Interviewer: What surface of the target does the binder cover?

Designer: The target is a response regulator from Lachnospiraceae, possibly just one domain of it. The binder, a 66-residue minibinder, covers a face made of helices, a short strand and adjoining loops, where exposed hydrophobic side chains lie among charged ones. All the structures and binding changes here come from a computer model judging predicted interfaces, and none is measured.

Interviewer: Here is the target sequence: MYKIMIIDDNHISVDGICHNIDWSDLNAEVACKAYDGQQALDYLQNNMVDLIISDIEMPQLDGLSLAQNALKINSSIKIILISAFDKFEYAKQAIRLGAFDYIEKPLDYSYLKKIIRNALSMLNKEQRNLEILKQSRPIMIDNLL

And here is the starting binder: SNEELADDIRFTEQLIIDARAAIRAAENGIEIEGLDAIQVKKKRKLLPFSIADLAKLRAEKARRGQ

Folding the sequences together gives this model.
Amino acid sequence: MYKIMIIDDNHISVDGICHNIDWSDLNAEVACKAYDGQQALDYLQNNMVDLIISDIEMPQLDGLSLAQNALKINSSIKIILISAFDKFEYAKQAIRLGAFDYIEKPLDYSYLKKIIRNALSMLNKEQRNLEILKQSRPIMIDNLL
Amino acid sequence: SNEELADDIRFTEQLIIDARAAIRAAENGIEIEGLDAIQVKKKRKLLPFSIADLAKLRAEKARRGQ
Repeated sequence: MYKIMIIDDNHISVDGICHNIDWSDLNAEVACKAYDGQQALDYLQNNMVDLIISDIEMPQLDGLSLAQNALKINSSIKIILISAFDKFEYAKQAIRLGAFDYIEKPLDYSYLKKIIRNALSMLNKEQRNLEILKQSRPIMIDNLL
Repeated sequence: SNEELADDIRFTEQLIIDARAAIRAAENGIEIEGLDAIQVKKKRKLLPFSIADLAKLRAEKARRGQ
């Protein structure tokens, strides 16, 4: 079951995403709701998360900075960024840091669910590819030792 | 730094190349894995901004090269 983190300084936005997505249909659960970037980073130090859904515009630690720090902790995390502003610079920075996608407000929850499904499908493909490599590499390492 | 500017130019050039390829494929009815109509629409929206940004970056490179 995939672990989802939702971050937005607006509690209504967090609750909206949490309650308008059928998480069981995605084989997922909301493991963490956070209302600032530091709260989210504190959770990530001790807890596994597969997907982060974060607003960009947050005080102190914005969603782009949060995403960069999260990827340093675990480079396999999928990141979806949400913006109220149609700013080229946010889109460019999101792509450059390797976010899976970015979405403009207002949220279309049907479309968001599709993006989440695609992100989790990509994670699943990456996990299968790692399992294939582990089967090859452990055998090769053992033969060399 | 001049290295950061060069990297930003290269990255922005790649964004334009990728966007044009995706748009051309969609116009010709060619399916590309991971590129649905909504993703193509996003690339169409961003393309003119990427072109303008590249022009700004290249102008800055020329100023530094003088």

How do they meet?

Designer: The binder's first helix lays Phe11 and Leu15 against the target's Ile95, while its Asp7 and Asp8 pair with the target's Arg96. From the second helix, Gln39 and Lys42 reach the target's Asp101, and Phe49, Ser50 and Asp53 gather around the target's Phe88. In the loop between the helices, Glu33 forms a salt bridge with the target's Lys125.

Interviewer: What does G34N/F49H do to that design?

Designer: Computed binding goes up, making this variant the current lead. The binder's loop residue Gly34 has no lasting contact, whereas asparagine offers an amide that hydrogen-bonds to the target's Asn118. In the second helix, His49 keeps a flat ring against the target's Phe88. The binder's Leu46 also shifts from the target's Ala91 to Phe88, and its Lys42 loses a hydrogen bond to the target's Tyr111. The new loop bond is a plausible cause, but the substitutions arrive together, so neither can take the credit.

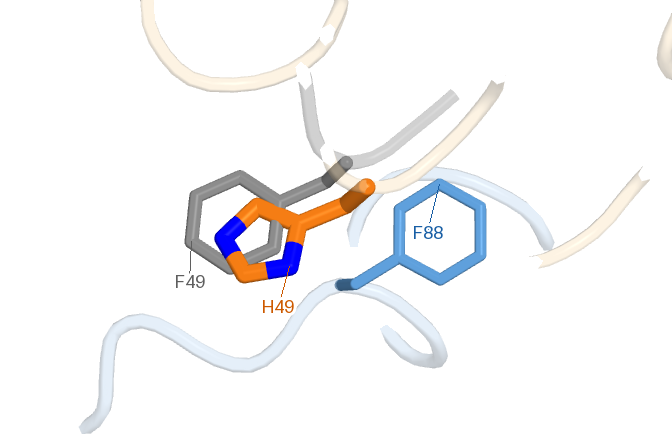
F49H beside Phe88, with the old side chain in gray, the new one in orange and the target's residues in blue. Here and below, any dashes link polar atoms that lie close in one sampled model; some don't hold up in repeat predictions, and the text doesn't count them.

Interviewer: How about D7W/L46I on that lead?

Designer: Predicted affinity falls, so the lead stays. The binder's Asp7, now only grazing the target's Arg96, becomes a tryptophan that rests against it. Ile46 touches the target's Ala91 as well as Phe88, and the binder's Asp36 gains a hydrogen bond to the target's Tyr111. However, the binder's Phe11 loses contact with the target's Lys92. That loss, or the removal of a negative charge near an arginine, may outweigh the additions.

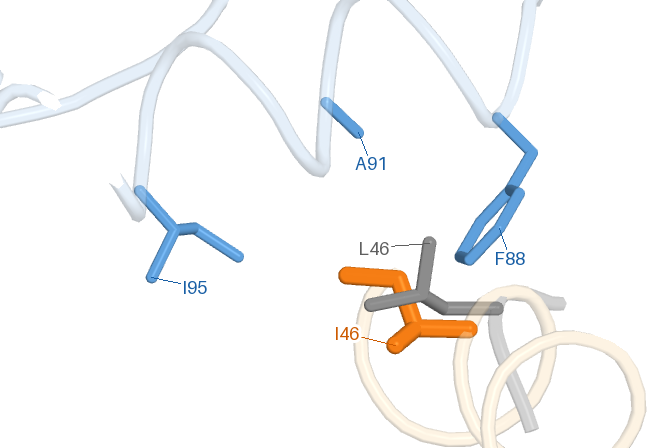
L46I with the target's Phe88, Ala91 and Ile95.

Interviewer: And D8E/K42R?

Designer: Computed binding goes down sharply, although both charges are preserved. In the first helix, Glu8 bridges to the target's Lys92 and Arg96, where Asp8 in the lead reaches only Arg96. Arg42 keeps the lysine's salt bridge to the target's Asp101 and its hydrogen bond to the Tyr102 backbone. Elsewhere, the binder's Leu15 meets the target's Lys92, and its Asp36 engages the target's Tyr111 while its Gln39 lets go of that residue. These contacts don't readily explain so large a drop.

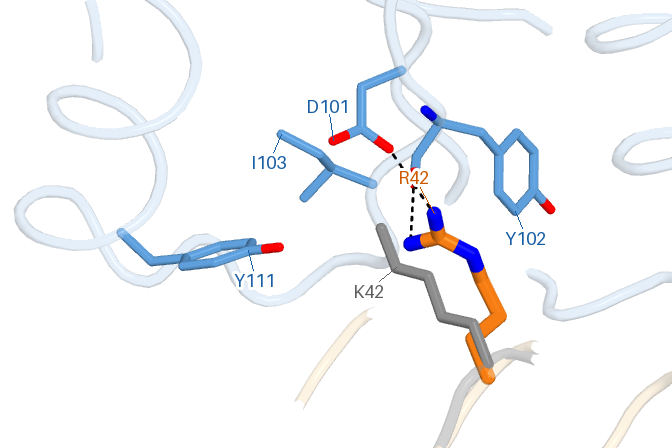
K42R with the target's Asp101, Tyr102, Ile103 and Tyr111.

Interviewer: What happens with D7E/Q39L?

Designer: The pair is predicted to diminish binding greatly. Glu7 brushes the target's Arg96 much as the aspartate does. The lead's Gln39, though, hydrogen-bonds to the target's Asp101 and Tyr111, and leucine has no polar group to do that, so it makes no lasting contact. A salt bridge from the binder's Asp36 to the target's Lys114 also disappears. I suspect these lost polar links, though Glu7 can't be excluded.

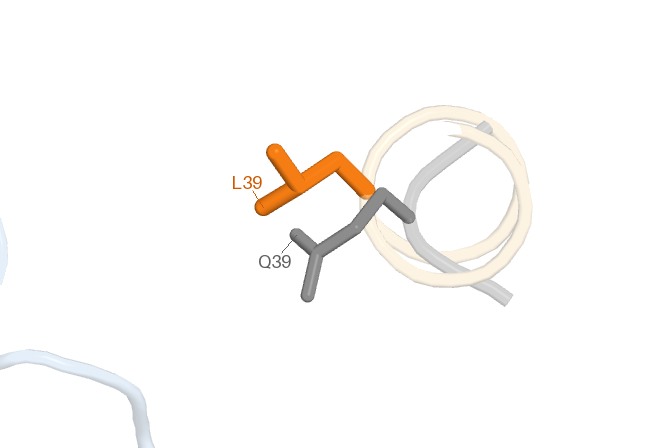
Q39L, with the old binder laid onto the new pose and no target residue near enough to draw.

Interviewer: What about Q39M/L46W?

Designer: Predicted affinity falls. Met39 gives up the glutamine's hydrogen bonds and only skims the target's Tyr111. Trp46 spreads over the target's Asp86, Lys87, Phe88 and Ala91, where leucine touches just Phe88. The broader contact may fail to repay the lost bonds, or the bulky ring may be a burden itself.

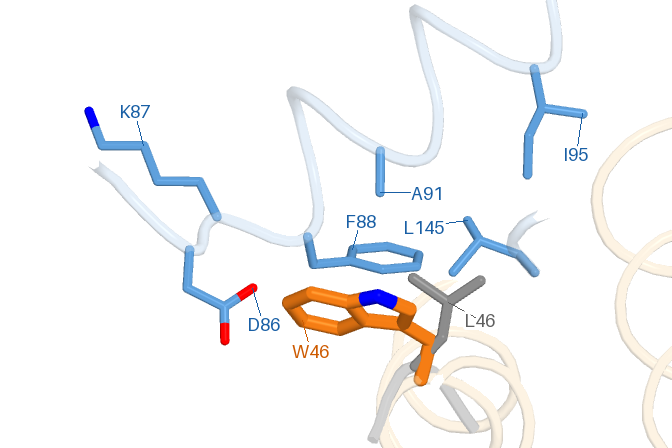
L46W with the target's Asp86, Lys87, Phe88, Ala91, Ile95 and Leu145.

Interviewer: Where does F11W/E33K land?

Designer: It is predicted to be very harmful, and the binder can no longer be placed reliably. Its Phe11 normally lies against the target's Ile95, Lys92 and Arg96, whose long side chains offer hydrocarbon surface below their charged tips. Tryptophan may be too large there. Meanwhile, Lys33 puts a positive charge where glutamate pairs with the target's Lys125. Either could be responsible.

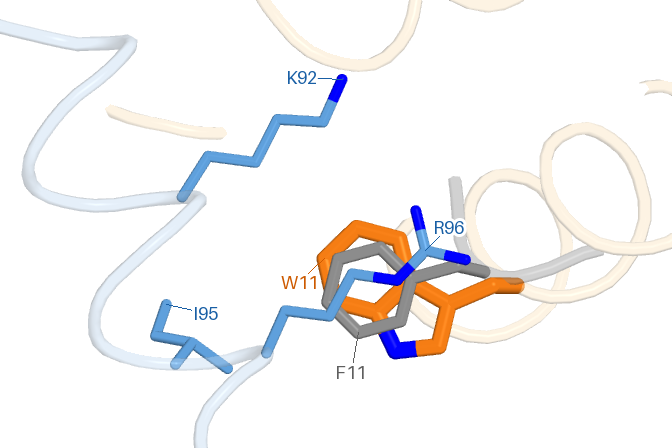
F11W with the target's Lys92, Ile95 and Arg96.

Interviewer: What does L15S do alone?

Designer: Computed binding goes down steeply, and the model finds no dependable pose. The binder's Leu15 sits a helical turn from Phe11 and covers the target's Ile95. Serine is short and polar, so it probably leaves that hydrophobic surface exposed. With nothing else changed, this is direct evidence that the position matters to the prediction.

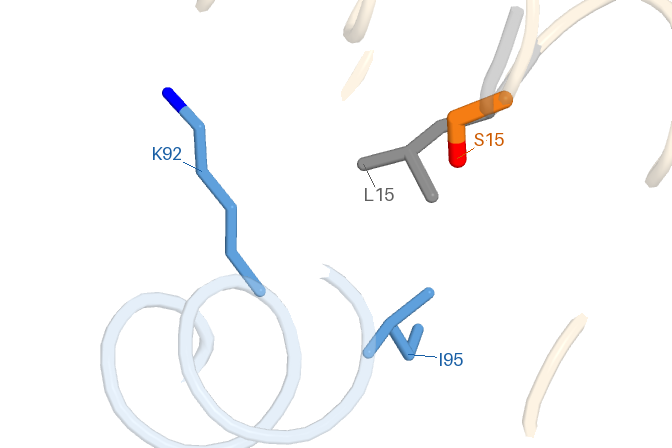
L15S near the target's Lys92 and Ile95, with the variant laid onto the earlier design's pose.

Interviewer: And D8N/L46Q?

Designer: Predicted affinity falls a long way, with the binder's position left uncertain. Asn8 lacks the charge for the aspartate's salt bridge to the target's Arg96. Gln46 brings a polar amide where leucine meets the target's Phe88 ring. Each removes a sensible chemical match, and their effects can't be separated.

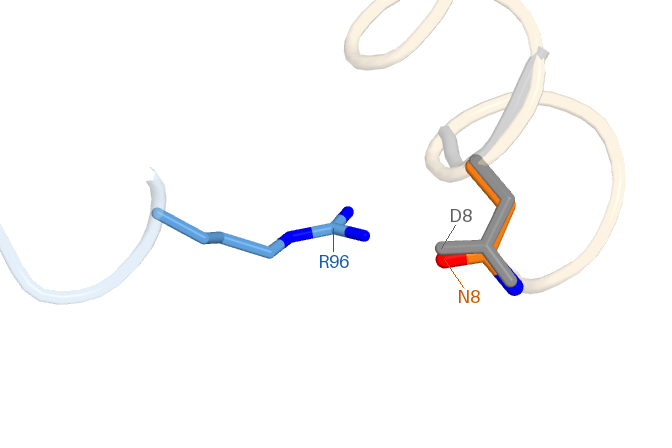
D8N near the target's Arg96, with the variant laid onto the earlier design's pose.

Interviewer: How does N34H/L46V fare?

Designer: It is predicted to diminish binding strongly. His34 still touches the target's Asn118, but without the asparagine's hydrogen bond. Val46 still meets the target's Phe88, though it is shorter than leucine and, being branched near the backbone, less suited to a helix. The missing bond and a poorer fit could both contribute.

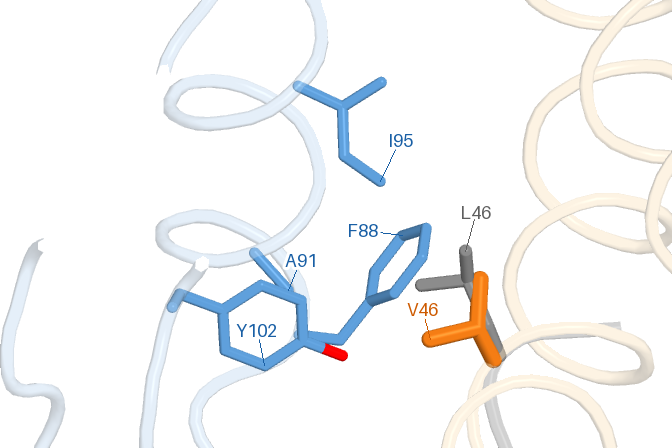
L46V with the target's Phe88, Ala91, Ile95 and Tyr102.

Interviewer: What comes of L15F/S50T?

Designer: Computed binding goes down heavily, and no trustworthy arrangement emerges. Phenylalanine puts a rigid ring where the binder's Leu15 meets the target's Ile95, and threonine adds a methyl group where its Ser50 lightly touches the target's Phe88. Crowding at either spot is possible, so hydrophobicity alone may not be enough at position 15.

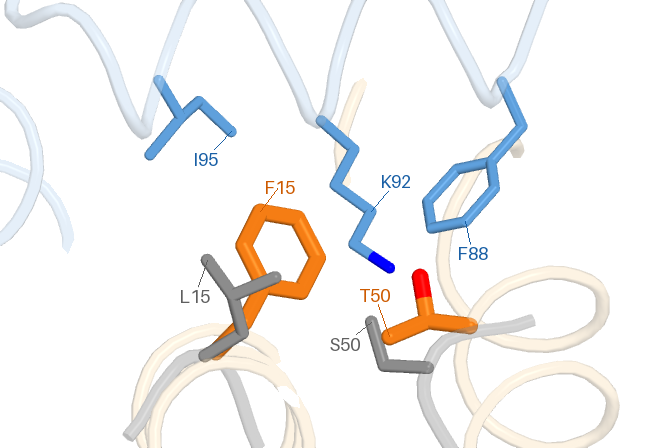
L15F and S50T with the target's Phe88, Lys92 and Ile95.

Interviewer: What about F11A?

Designer: That substitution is predicted to be severely harmful, leaving no convincing pose. Alanine's methyl group can't span the target's Lys92, Ile95 and Arg96 as the binder's phenylalanine does. Since it is the only change, I infer that the ring is an anchor of the modelled interface.

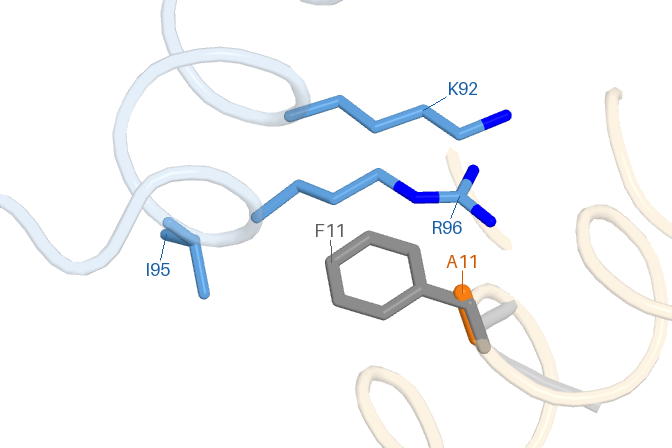
F11A near the target's Lys92, Ile95 and Arg96, with the variant laid onto the earlier design's pose.

Interviewer: And Q39R?

Designer: It is predicted to be harmless, with no clear gain, so the lead keeps glutamine. Arg39 trades the hydrogen bonds to the target's Asp101 and Tyr111 for a salt bridge to Asp101 and a hydrogen bond to the Phe100 backbone. Taken with the leucine and methionine variants, this suggests the binder needs a hydrogen-bond donor here, with some freedom in which one.

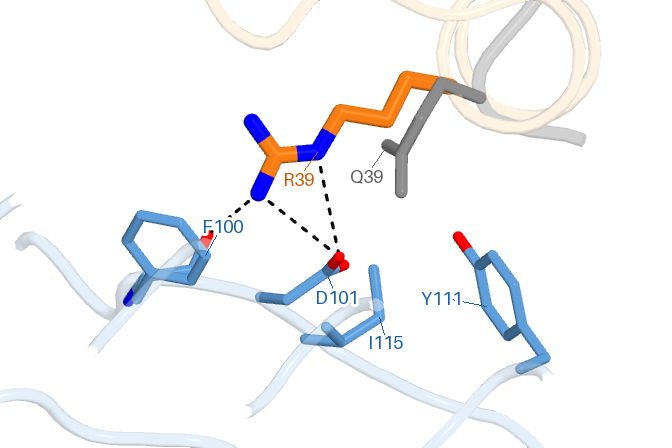
Q39R with the target's Phe100, Asp101, Tyr111 and Ile115.

Interviewer: What does I32V/K56R do?

Designer: Predicted affinity rises, and this becomes the current lead, carrying G34N/F49H along. Position 32 is in the binder's loop and position 56 in its second helix. Neither holds a steady contact with the target before or after, so the contacts don't explain the gain.

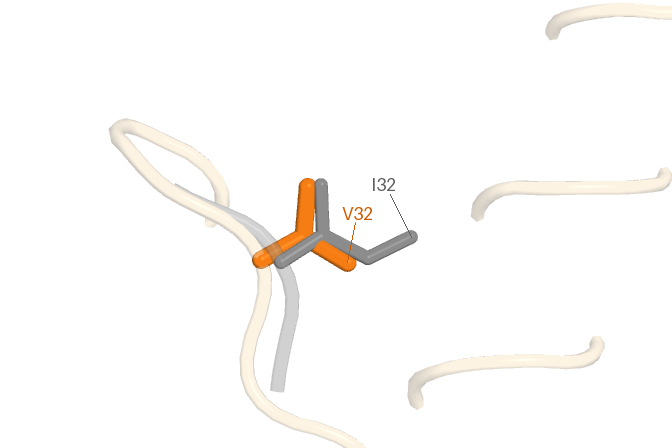
I32V, with no target residue near enough to draw.

Interviewer: How does F11N/L46I compare with that lead?

Designer: Computed binding goes down drastically, and the model can't settle on a placement. Asparagine puts a small polar group where the binder's Phe11 covers the target's Ile95, Lys92 and Arg96. Isoleucine reshapes the contact with the target's Phe88. Given the alanine result, losing the ring is probably enough, although Ile46 may add to it.

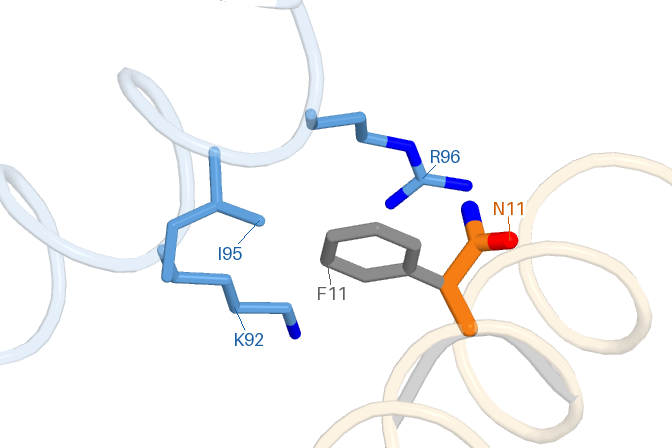
F11N near the target's Lys92, Ile95 and Arg96, with the variant laid onto the earlier design's pose.

Interviewer: And F11K/S50N?

Designer: Predicted affinity falls sharply, again without a reliable pose. Lys11 removes the binder's ring and brings a positive charge toward the target's Lys92 and Arg96, which would likely repel it. Asn50 enlarges a serine that rests on the target's Phe88, but its share of the effect is unknown.

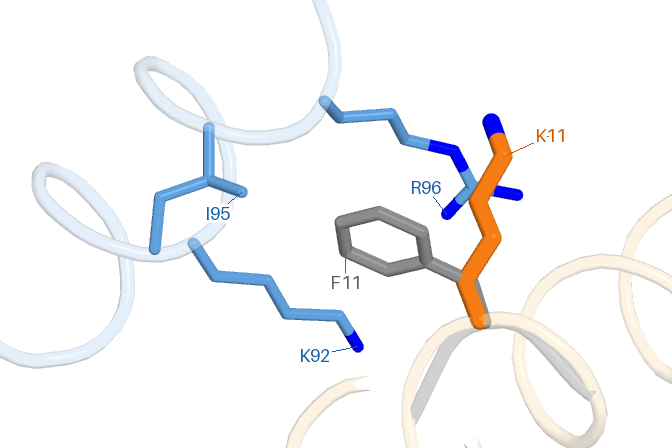
F11K near the target's Lys92, Ile95 and Arg96, with the variant laid onto the earlier design's pose.

Interviewer: What happens with A19L?

Designer: It is predicted to boost binding greatly, and it becomes the current lead. Neither alanine nor leucine at this position in the first helix makes a lasting target contact. Instead, the binder's loop residue Asp36 now rests against the target's Tyr111 and hydrogen-bonds to it. Leucine might firm up the binder's own core and position the loop. That is an inference, and those Asp36 contacts also appear with D8E/K42R, so they can't be the whole explanation.

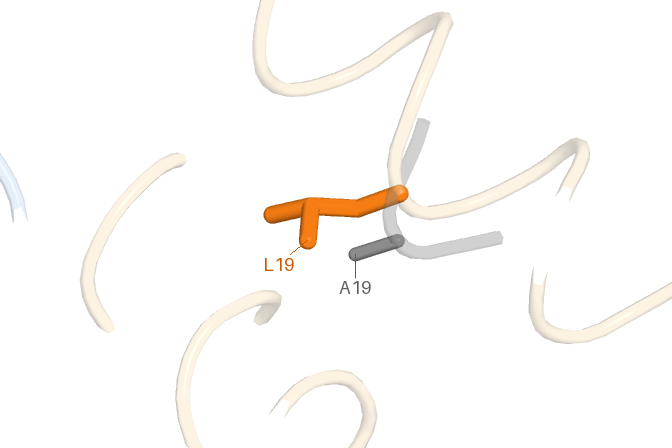
A19L, with no target residue near enough to draw.

Interviewer: Which design comes out best overall?

Designer: That one, which carries A19L/I32V/G34N/F49H/K56R. Its modelled interface is confident, and its predicted affinity is far above the starting design's. Its sequence is: SNEELADDIRFTEQLIIDLRAAIRAAENGIEVENLDAIQVKKKRKLLPHSIADLARLRAEKARRGQ

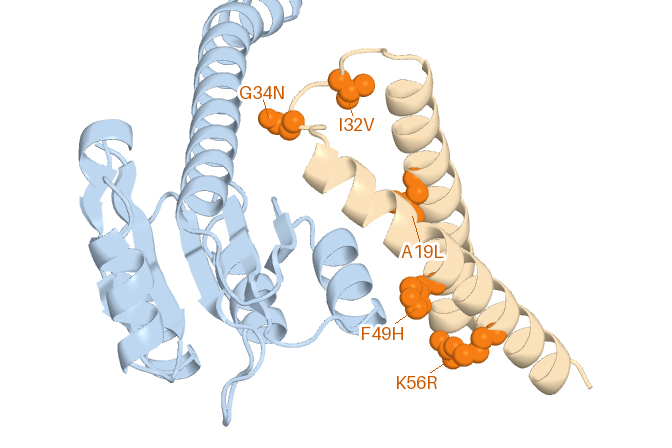
The whole final complex, with the target in pale blue, the binder in pale orange and the side chains that differ from the start as orange spheres.

Interviewer: So what does this target want from a binder?

Designer: The predictions favor hydrophobic cover over the target's Ile95, supplied by the binder's Phe11 and Leu15. Shrinking either is very costly, and the variants with larger rings there also fare badly, though each has another substitution. At the target's Phe88, the favored arrangement keeps the binder's Leu46, a ring at 49 and the small Ser50, although none is tested alone.

Around those patches, the predictions favor matched polar groups. The binder's Asp8 faces the target's Lys92 and Arg96, Glu33 faces Lys125, Asn34 bonds to Asn118, and Asp36 meets Tyr111 and Lys114. The target's Asp101 takes the binder's Lys42 and a donor at 39, either glutamine or arginine.

The predictions argue against polar or charged residues at the hydrophobic anchors, hydrophobic ones at 39, and assuming that extra contacts or a preserved charge make a substitution safe. They also favor looking beyond the contact surface, since leucine at 19 improves computed binding greatly without any steady contact of its own.